An aspartate on a helix, gripped by the nanobody's CDR2 loop, marks the binding site on this bacterial HxlR family transcriptional regulator. Nearby, CDR3 covers a largely hydrophobic surface.

Target: MMVMAVLERPTRFNEIKRQLEGVTQRVLTQTLRKLERNGMIRRRVLETSPLGVEYSITPLGESFRDPFTRLYEWTVEHSDDVLSAQHEYDARRATG

Starting nanobody: EVQLVESGGGVVQPGGSLRLSCAASGFTDNIHLLYWYRQAAGIERELIASIGSKGRGYYVDSVKGRFTISRDNSENTMYLQMNSLRAEDTGLYYCARTPIEFYIFGALFGGDFHYWGQGTLVTVSS

Predicted starting complex, target first:
Amino acid sequence: MMVMAVLERPTRFNEIKRQLEGVTQRVLTQTLRKLERNGMIRRRVLETSPLGVEYSITPLGESFRDPFTRLYEWTVEHSDDVLSAQHEYDARRATG
Amino acid sequence: EVQLVESGGGVVQPGGSLRLSCAASGFTDNIHLLYWYRQAAGIERELIASIGSKGRGYYVDSVKGRFTISRDNSENTMYLQMNSLRAEDTGLYYCARTPIEFYIFGALFGGDFHYWGQGTLVTVSS
């Protein structure tokens, strides 16, 4: 969501990172790679010297904003229950 | 840029106690899932405790009743109180933090998006 929010126009990596205060280069790189792989953003290599890279949101990515917002709200409300379920599952697998 | 720094590790006798701290800086909010992991020599890093946005702690069986996770959002700090320490608790202890949006993104598209600390060493020996 935050990455897609800053991509109202084609934007370079370092500009995205600056606008997403606090994000590490490692996390941003992983996030952009996954977004691109899943069709949410498009990566374009620029013919500049030195070569540059820009990211832009796709129509599929635009359509994803509203469902993600609803899921975010649900997760904030229910994350403790999800963590409980994960711990219970992991405990069963560790013993058996 | 965000940073997690663990402290409080050290050498302690069996049955002793330590309190680990994980100070966070550079984050814009505290709507995060928080975790403690540990790694013994030759073993994969294992999750031992987690705490959600409502402050309720969850623990693996090997530490339940002995360890308490807590968070102080006003100080951007998470704690692990470790009591009744055993030799098998020896290892490198890591704090980890995941913003809710990255947690969801990982669930939908795969991958873990934890921010990690550098680790603090706990040695339990006589």

All structures and outcomes here are computed rather than measured, and real binding may differ. Numbering is sequential along each chain, not by an antibody scheme, and every mutation is in the binder.

## Design 1: F109K

F109 in CDR3 rests against target N38, M40 and F64. F109K is disfavored by the calculation relative to the start. The variant cannot be placed reliably, so its contacts are unknown, but a charge probably suits this partly nonpolar patch poorly.

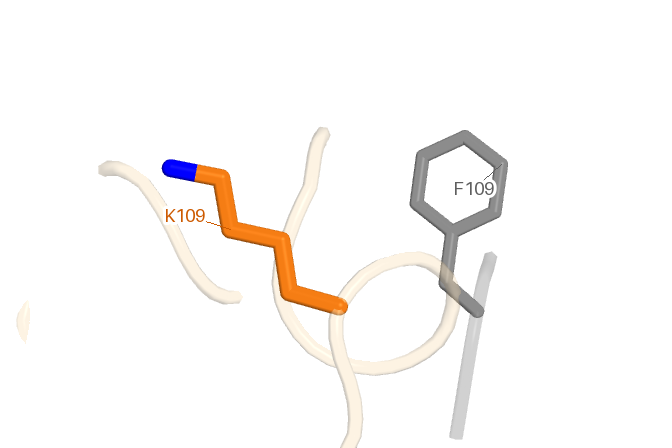
F109K, with the old side chain gray and the new one orange; target residues, blue in close-ups, are too distant to appear here. Throughout, dashed lines are the polar contacts of just the one model drawn; some don't hold up in repeat predictions, and the text doesn't count them.

## Design 2: T28I/Y59I/G110P

Binder T28 contacts target E21, while Y59 and G110 graze target H87 and K34, respectively. The predicted effect is strongly negative, and the start remains the best design so far. No dependable pose emerges, and no single mutation can be blamed.

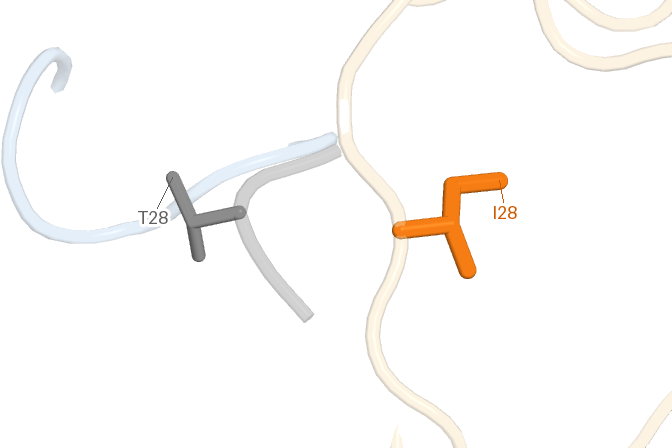
T28I, with no target residue near enough to draw.

## Design 3: F105L

F105 in CDR3 lies against target T31, K34 and L35. F105L far outperforms the start in silico and is carried forward. Leucine contacts target F68 instead, and the backbone of binder H114 gains a hydrogen bond to target R26. The smaller side chain may let the loop settle better on the hydrophobic surface.

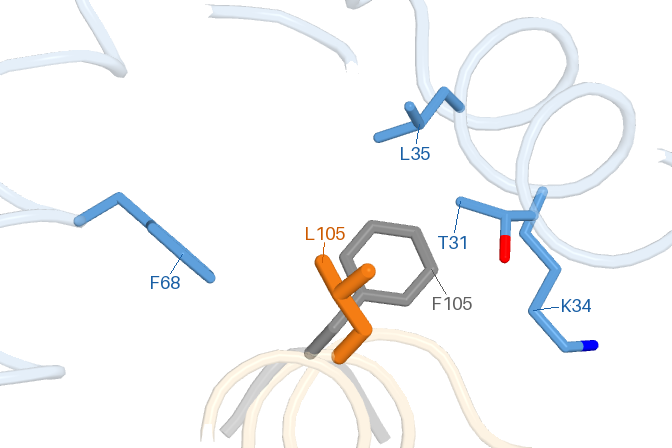
F105L with target T31, K34, L35 and F68.

## Design 4: F102H

F102 in CDR3 touches target V27. Histidine here underperforms the best design so far in silico. It hydrogen-bonds to target T31, but binder V2 loses its hold on target G22. A polar ring may be a poor match beside the valine.

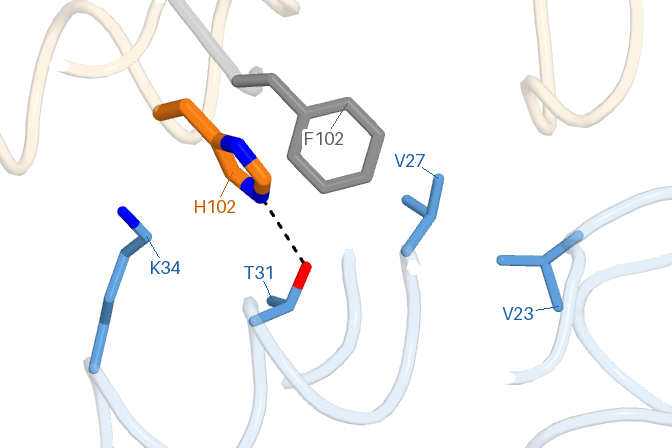
F102H with target V23, V27, T31 and K34.

## Design 5: Y58S

Y58 in CDR2 spans target D80, L83, S84 and H87, hydrogen-bonding to the D80 backbone. The calculation favors Y58S, which is kept. Serine bonds to the S84 backbone and still touches H87, while binder Y35 and S50 reach L83 and binder L47 reaches H87. Removing the ring seems to let these neighbors approach the helix.

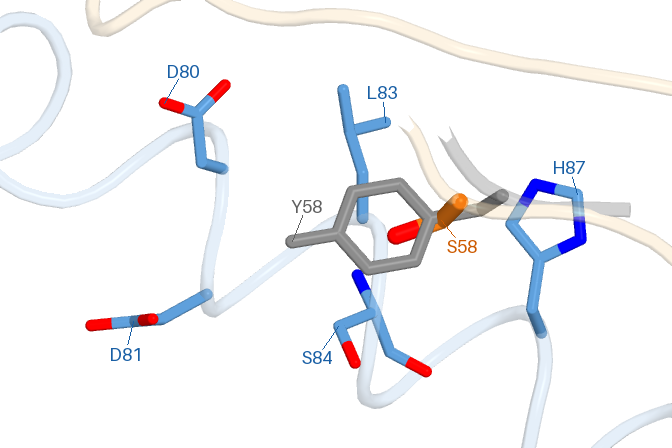
Y58S with target D80, L83, S84 and H87.

## Design 6: T28N/Y103Q/I104L

Binder T28 touches target E21, Y103 contacts target T75 and hydrogen-bonds to Q86, and I104 sits among target F68, L71, Y72 and T75. Together the mutations have a negative predicted effect. N28 adds hydrogen bonds to the target backbone and L104 keeps the same partners, but Q103 makes no lasting contact. Losing the tyrosine is a plausible cause, though it is not isolated.

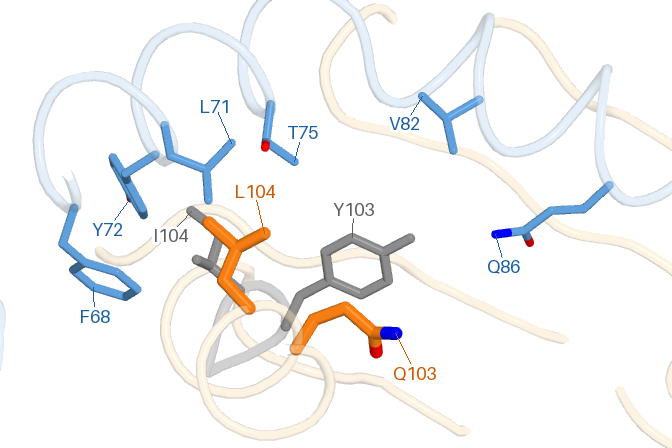
Y103Q/I104L with target F68, L71, Y72, T75 and Q86.

## Design 7: I100Q

I100 in CDR3 nestles against target Y72, T75 and V76. I100Q is disfavored by the calculation. Glutamine hydrogen-bonds to T75 but gives up V76, suggesting that nonpolar coverage matters more here than an added bond.

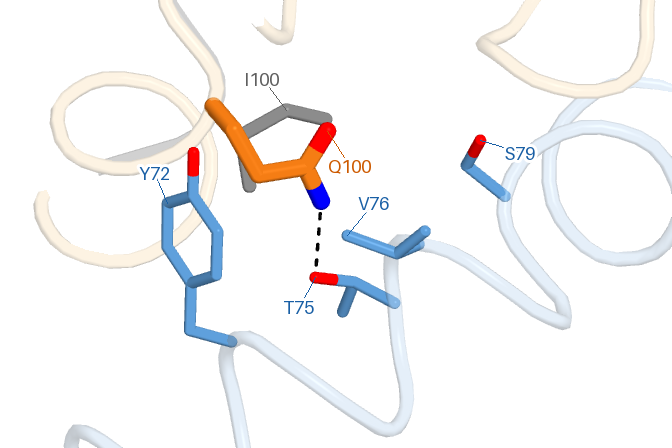
I100Q with target Y72, T75, V76 and S79.

## Design 8: Y35P

Y35 in CDR1 leans on target L83. With proline, the design underperforms in silico. Both this position and binder L33 lose contact with L83, and proline may also distort the strand supporting them.

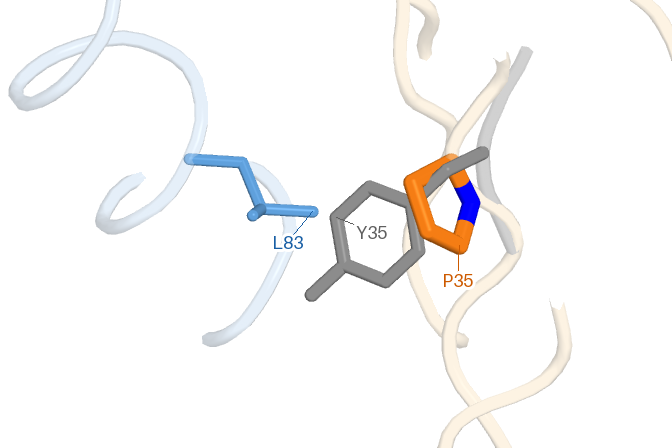
Y35P with target L83.

## Design 9: G110W

G110 in CDR3 only brushes target K34. The calculation strongly disfavors G110W. Tryptophan reaches target K34 and L35, but binder F109 leaves target M40 and binder F113 leaves target T31. The loop probably needs glycine's small size or flexibility.

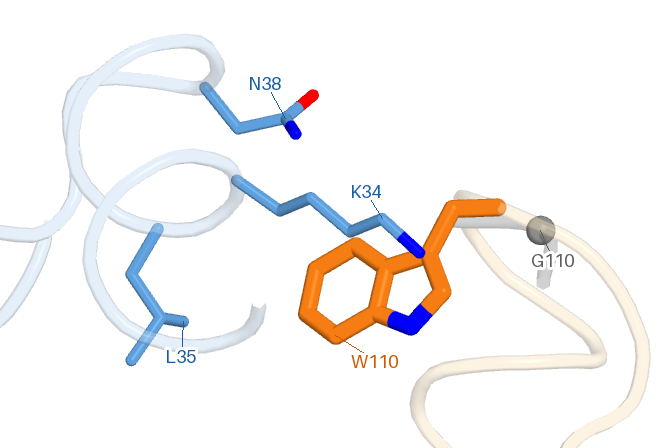
G110W with target K34, L35 and N38.

## Design 10: S50N/I51Y/G52R

In CDR2, S50 touches target L83 and hydrogen-bonds to H87, I51 skims target D80 and L83, and the G52 backbone bonds to D80. This design falls far short of the best so far in silico. N50 and R52 both contact L83, but the bonds these positions made to H87 and D80 disappear. Crowding is a likely explanation, with each mutation's share unknown.

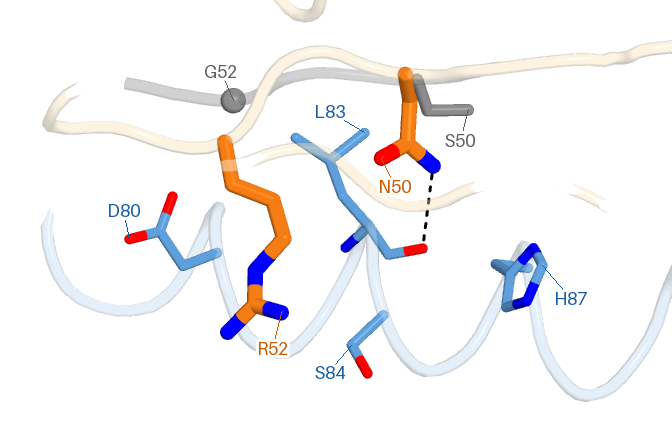
S50N/G52R with target D80, L83, S84 and H87.

## Design 11: F102L

Binder F102, still resting on target V27, becomes leucine. The predicted effect is positive, and F102L joins F105L and Y58S. Leucine only grazes target V27 and T31, while binder F113 gains target Q30. Given the histidine result, a compact nonpolar residue may fit best, although direct contacts do not explain the gain.

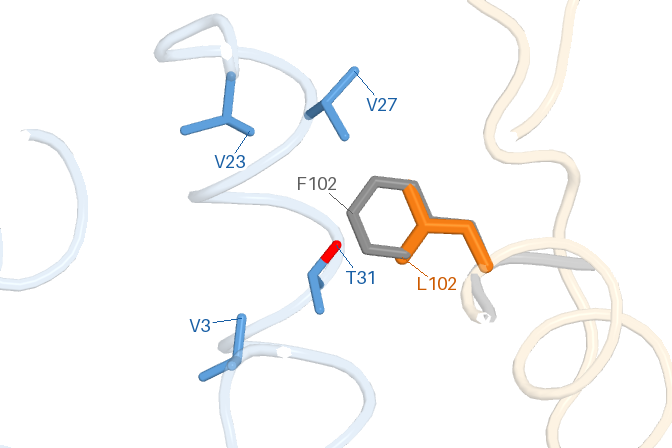
F102L with target V3, V23, V27 and T31.

## Design 12: H114A

H114 in CDR3 hydrogen-bonds through its backbone to target R26. The calculation is essentially indifferent to H114A, which is not kept. Alanine makes the same bond, so the side chain appears dispensable.

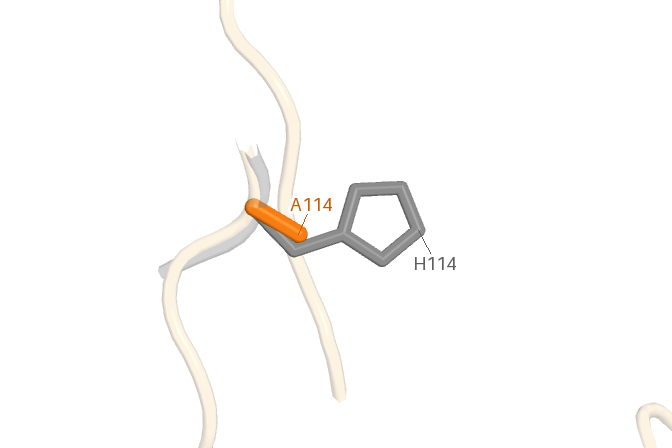
H114A, with no target residue near enough to draw.

## Design 13: S53R

S53 in CDR2 touches target V76, and its backbone bonds to target S79. The predicted effect is about neutral, and serine stays. Arginine loses V76 but makes backbone bonds to S79 and D80, changes that may offset each other.

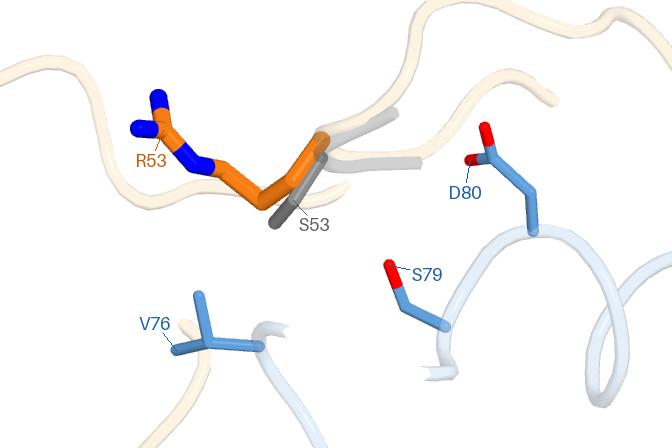
S53R with target V76, S79 and D80.

## Design 14: R56M

R56 in CDR2 contacts target D80, bonds to it through the backbone and forms a salt bridge with target D81. R56M performs about equally in silico and is not adopted. Methionine preserves the D80 contacts, suggesting that the lost salt bridge contributes little.

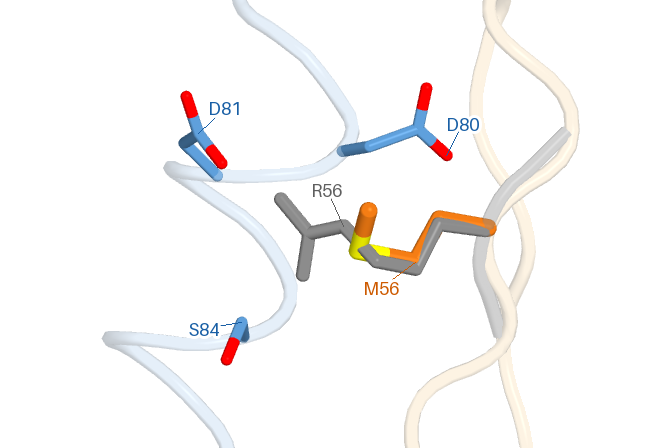
R56M with target D80, D81 and S84.

## Design 15: Y115W

Y115 at the end of CDR3 covers target T24 and V27. Tryptophan is disfavored by the calculation. It lies on target R26, V27 and Q30, while binder E1 and V2 lose target T24 and G22, respectively. The larger ring may displace the binder's N-terminus.

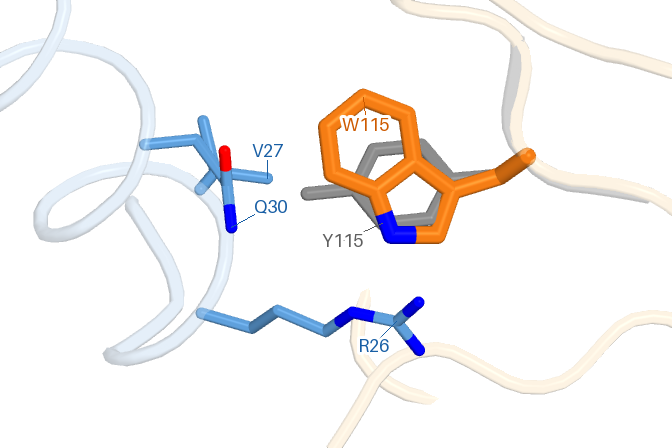
Y115W with target R26, V27 and Q30.

## Design 16: I31N/S53V/F113Q

I31 in CDR1 lightly touches target Y72 and V76, S53 contacts target V76 and S79, and F113 in CDR3 lies along target Q30, T31 and K34. The combination outperforms the best design so far in silico and is retained. N31 hydrogen-bonds to Y72 and Q113 to T31, while V53 keeps serine's contacts and adds a backbone bond to target D80. The backbones of binder G110 and G111 also bond to K34. Better polar pairing may underlie the gain, but no mutation can be credited alone.

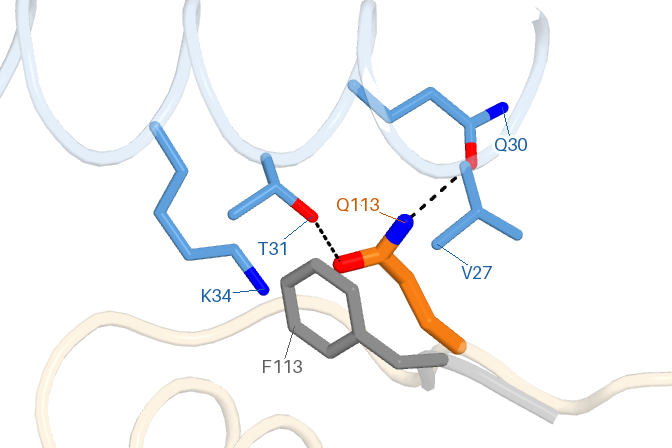
F113Q with target V27, Q30, T31 and K34.

## Design 17: L108N

L108 in CDR3 presses against target F64. L108N has a large negative predicted effect and is dropped. Asparagine scarcely reaches target F64 and L71, and binder I100 and I104 lose target V76 and T75, respectively. An amide on this hydrophobic patch probably loosens the wider loop.

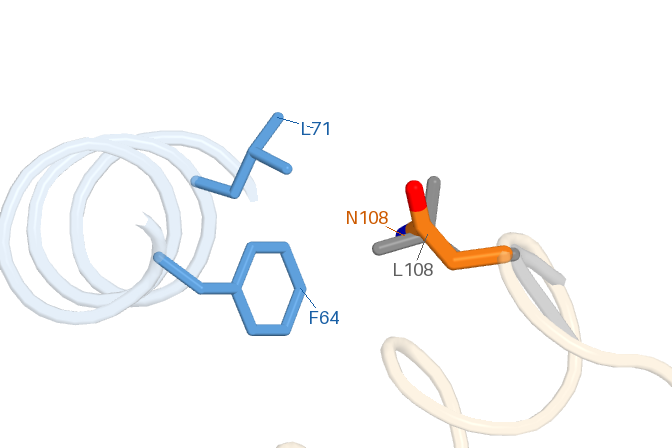
L108N with target F64 and L71.

## The resulting interface

Design 16 is the best overall and far outperforms the start in silico, with a confidently predicted interface. It carries I31N/S53V/Y58S/F102L/F105L/F113Q.

Final nanobody: EVQLVESGGGVVQPGGSLRLSCAASGFTDNNHLLYWYRQAAGIERELIASIGVKGRGSYVDSVKGRFTISRDNSENTMYLQMNSLRAEDTGLYYCARTPIELYILGALFGGDQHYWGQGTLVTVSS

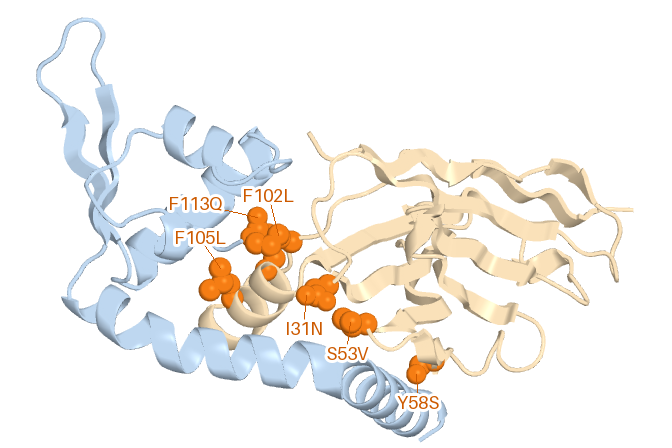
The final complex, with the target pale blue, the binder pale orange and side chains that differ from the start as orange spheres.

The predictions favor a hydrophobic CDR3 over the target surface running from F64 to V76: isoleucine at 100, leucine at 105 and 108, and phenylalanine at 109. Binder Y103 and I104 also cover this surface, though neither is tested alone. Leucine is preferred to phenylalanine at both 102 and 105. Along target D80 to H87, the favored arrangement has small CDR2 residues at 50, 52 and 58, backbone hydrogen bonds to D80, and binder Y35 against L83. Amides at binder 31 and 113 are favored as part of a group with V53, while 53, 56 and 114 tolerate the single substitutions tried.

The predictions argue against polar or charged replacements at binder 100, 102, 108 and 109, proline at 35, and added bulk at 110, at 115 or across 50 to 52.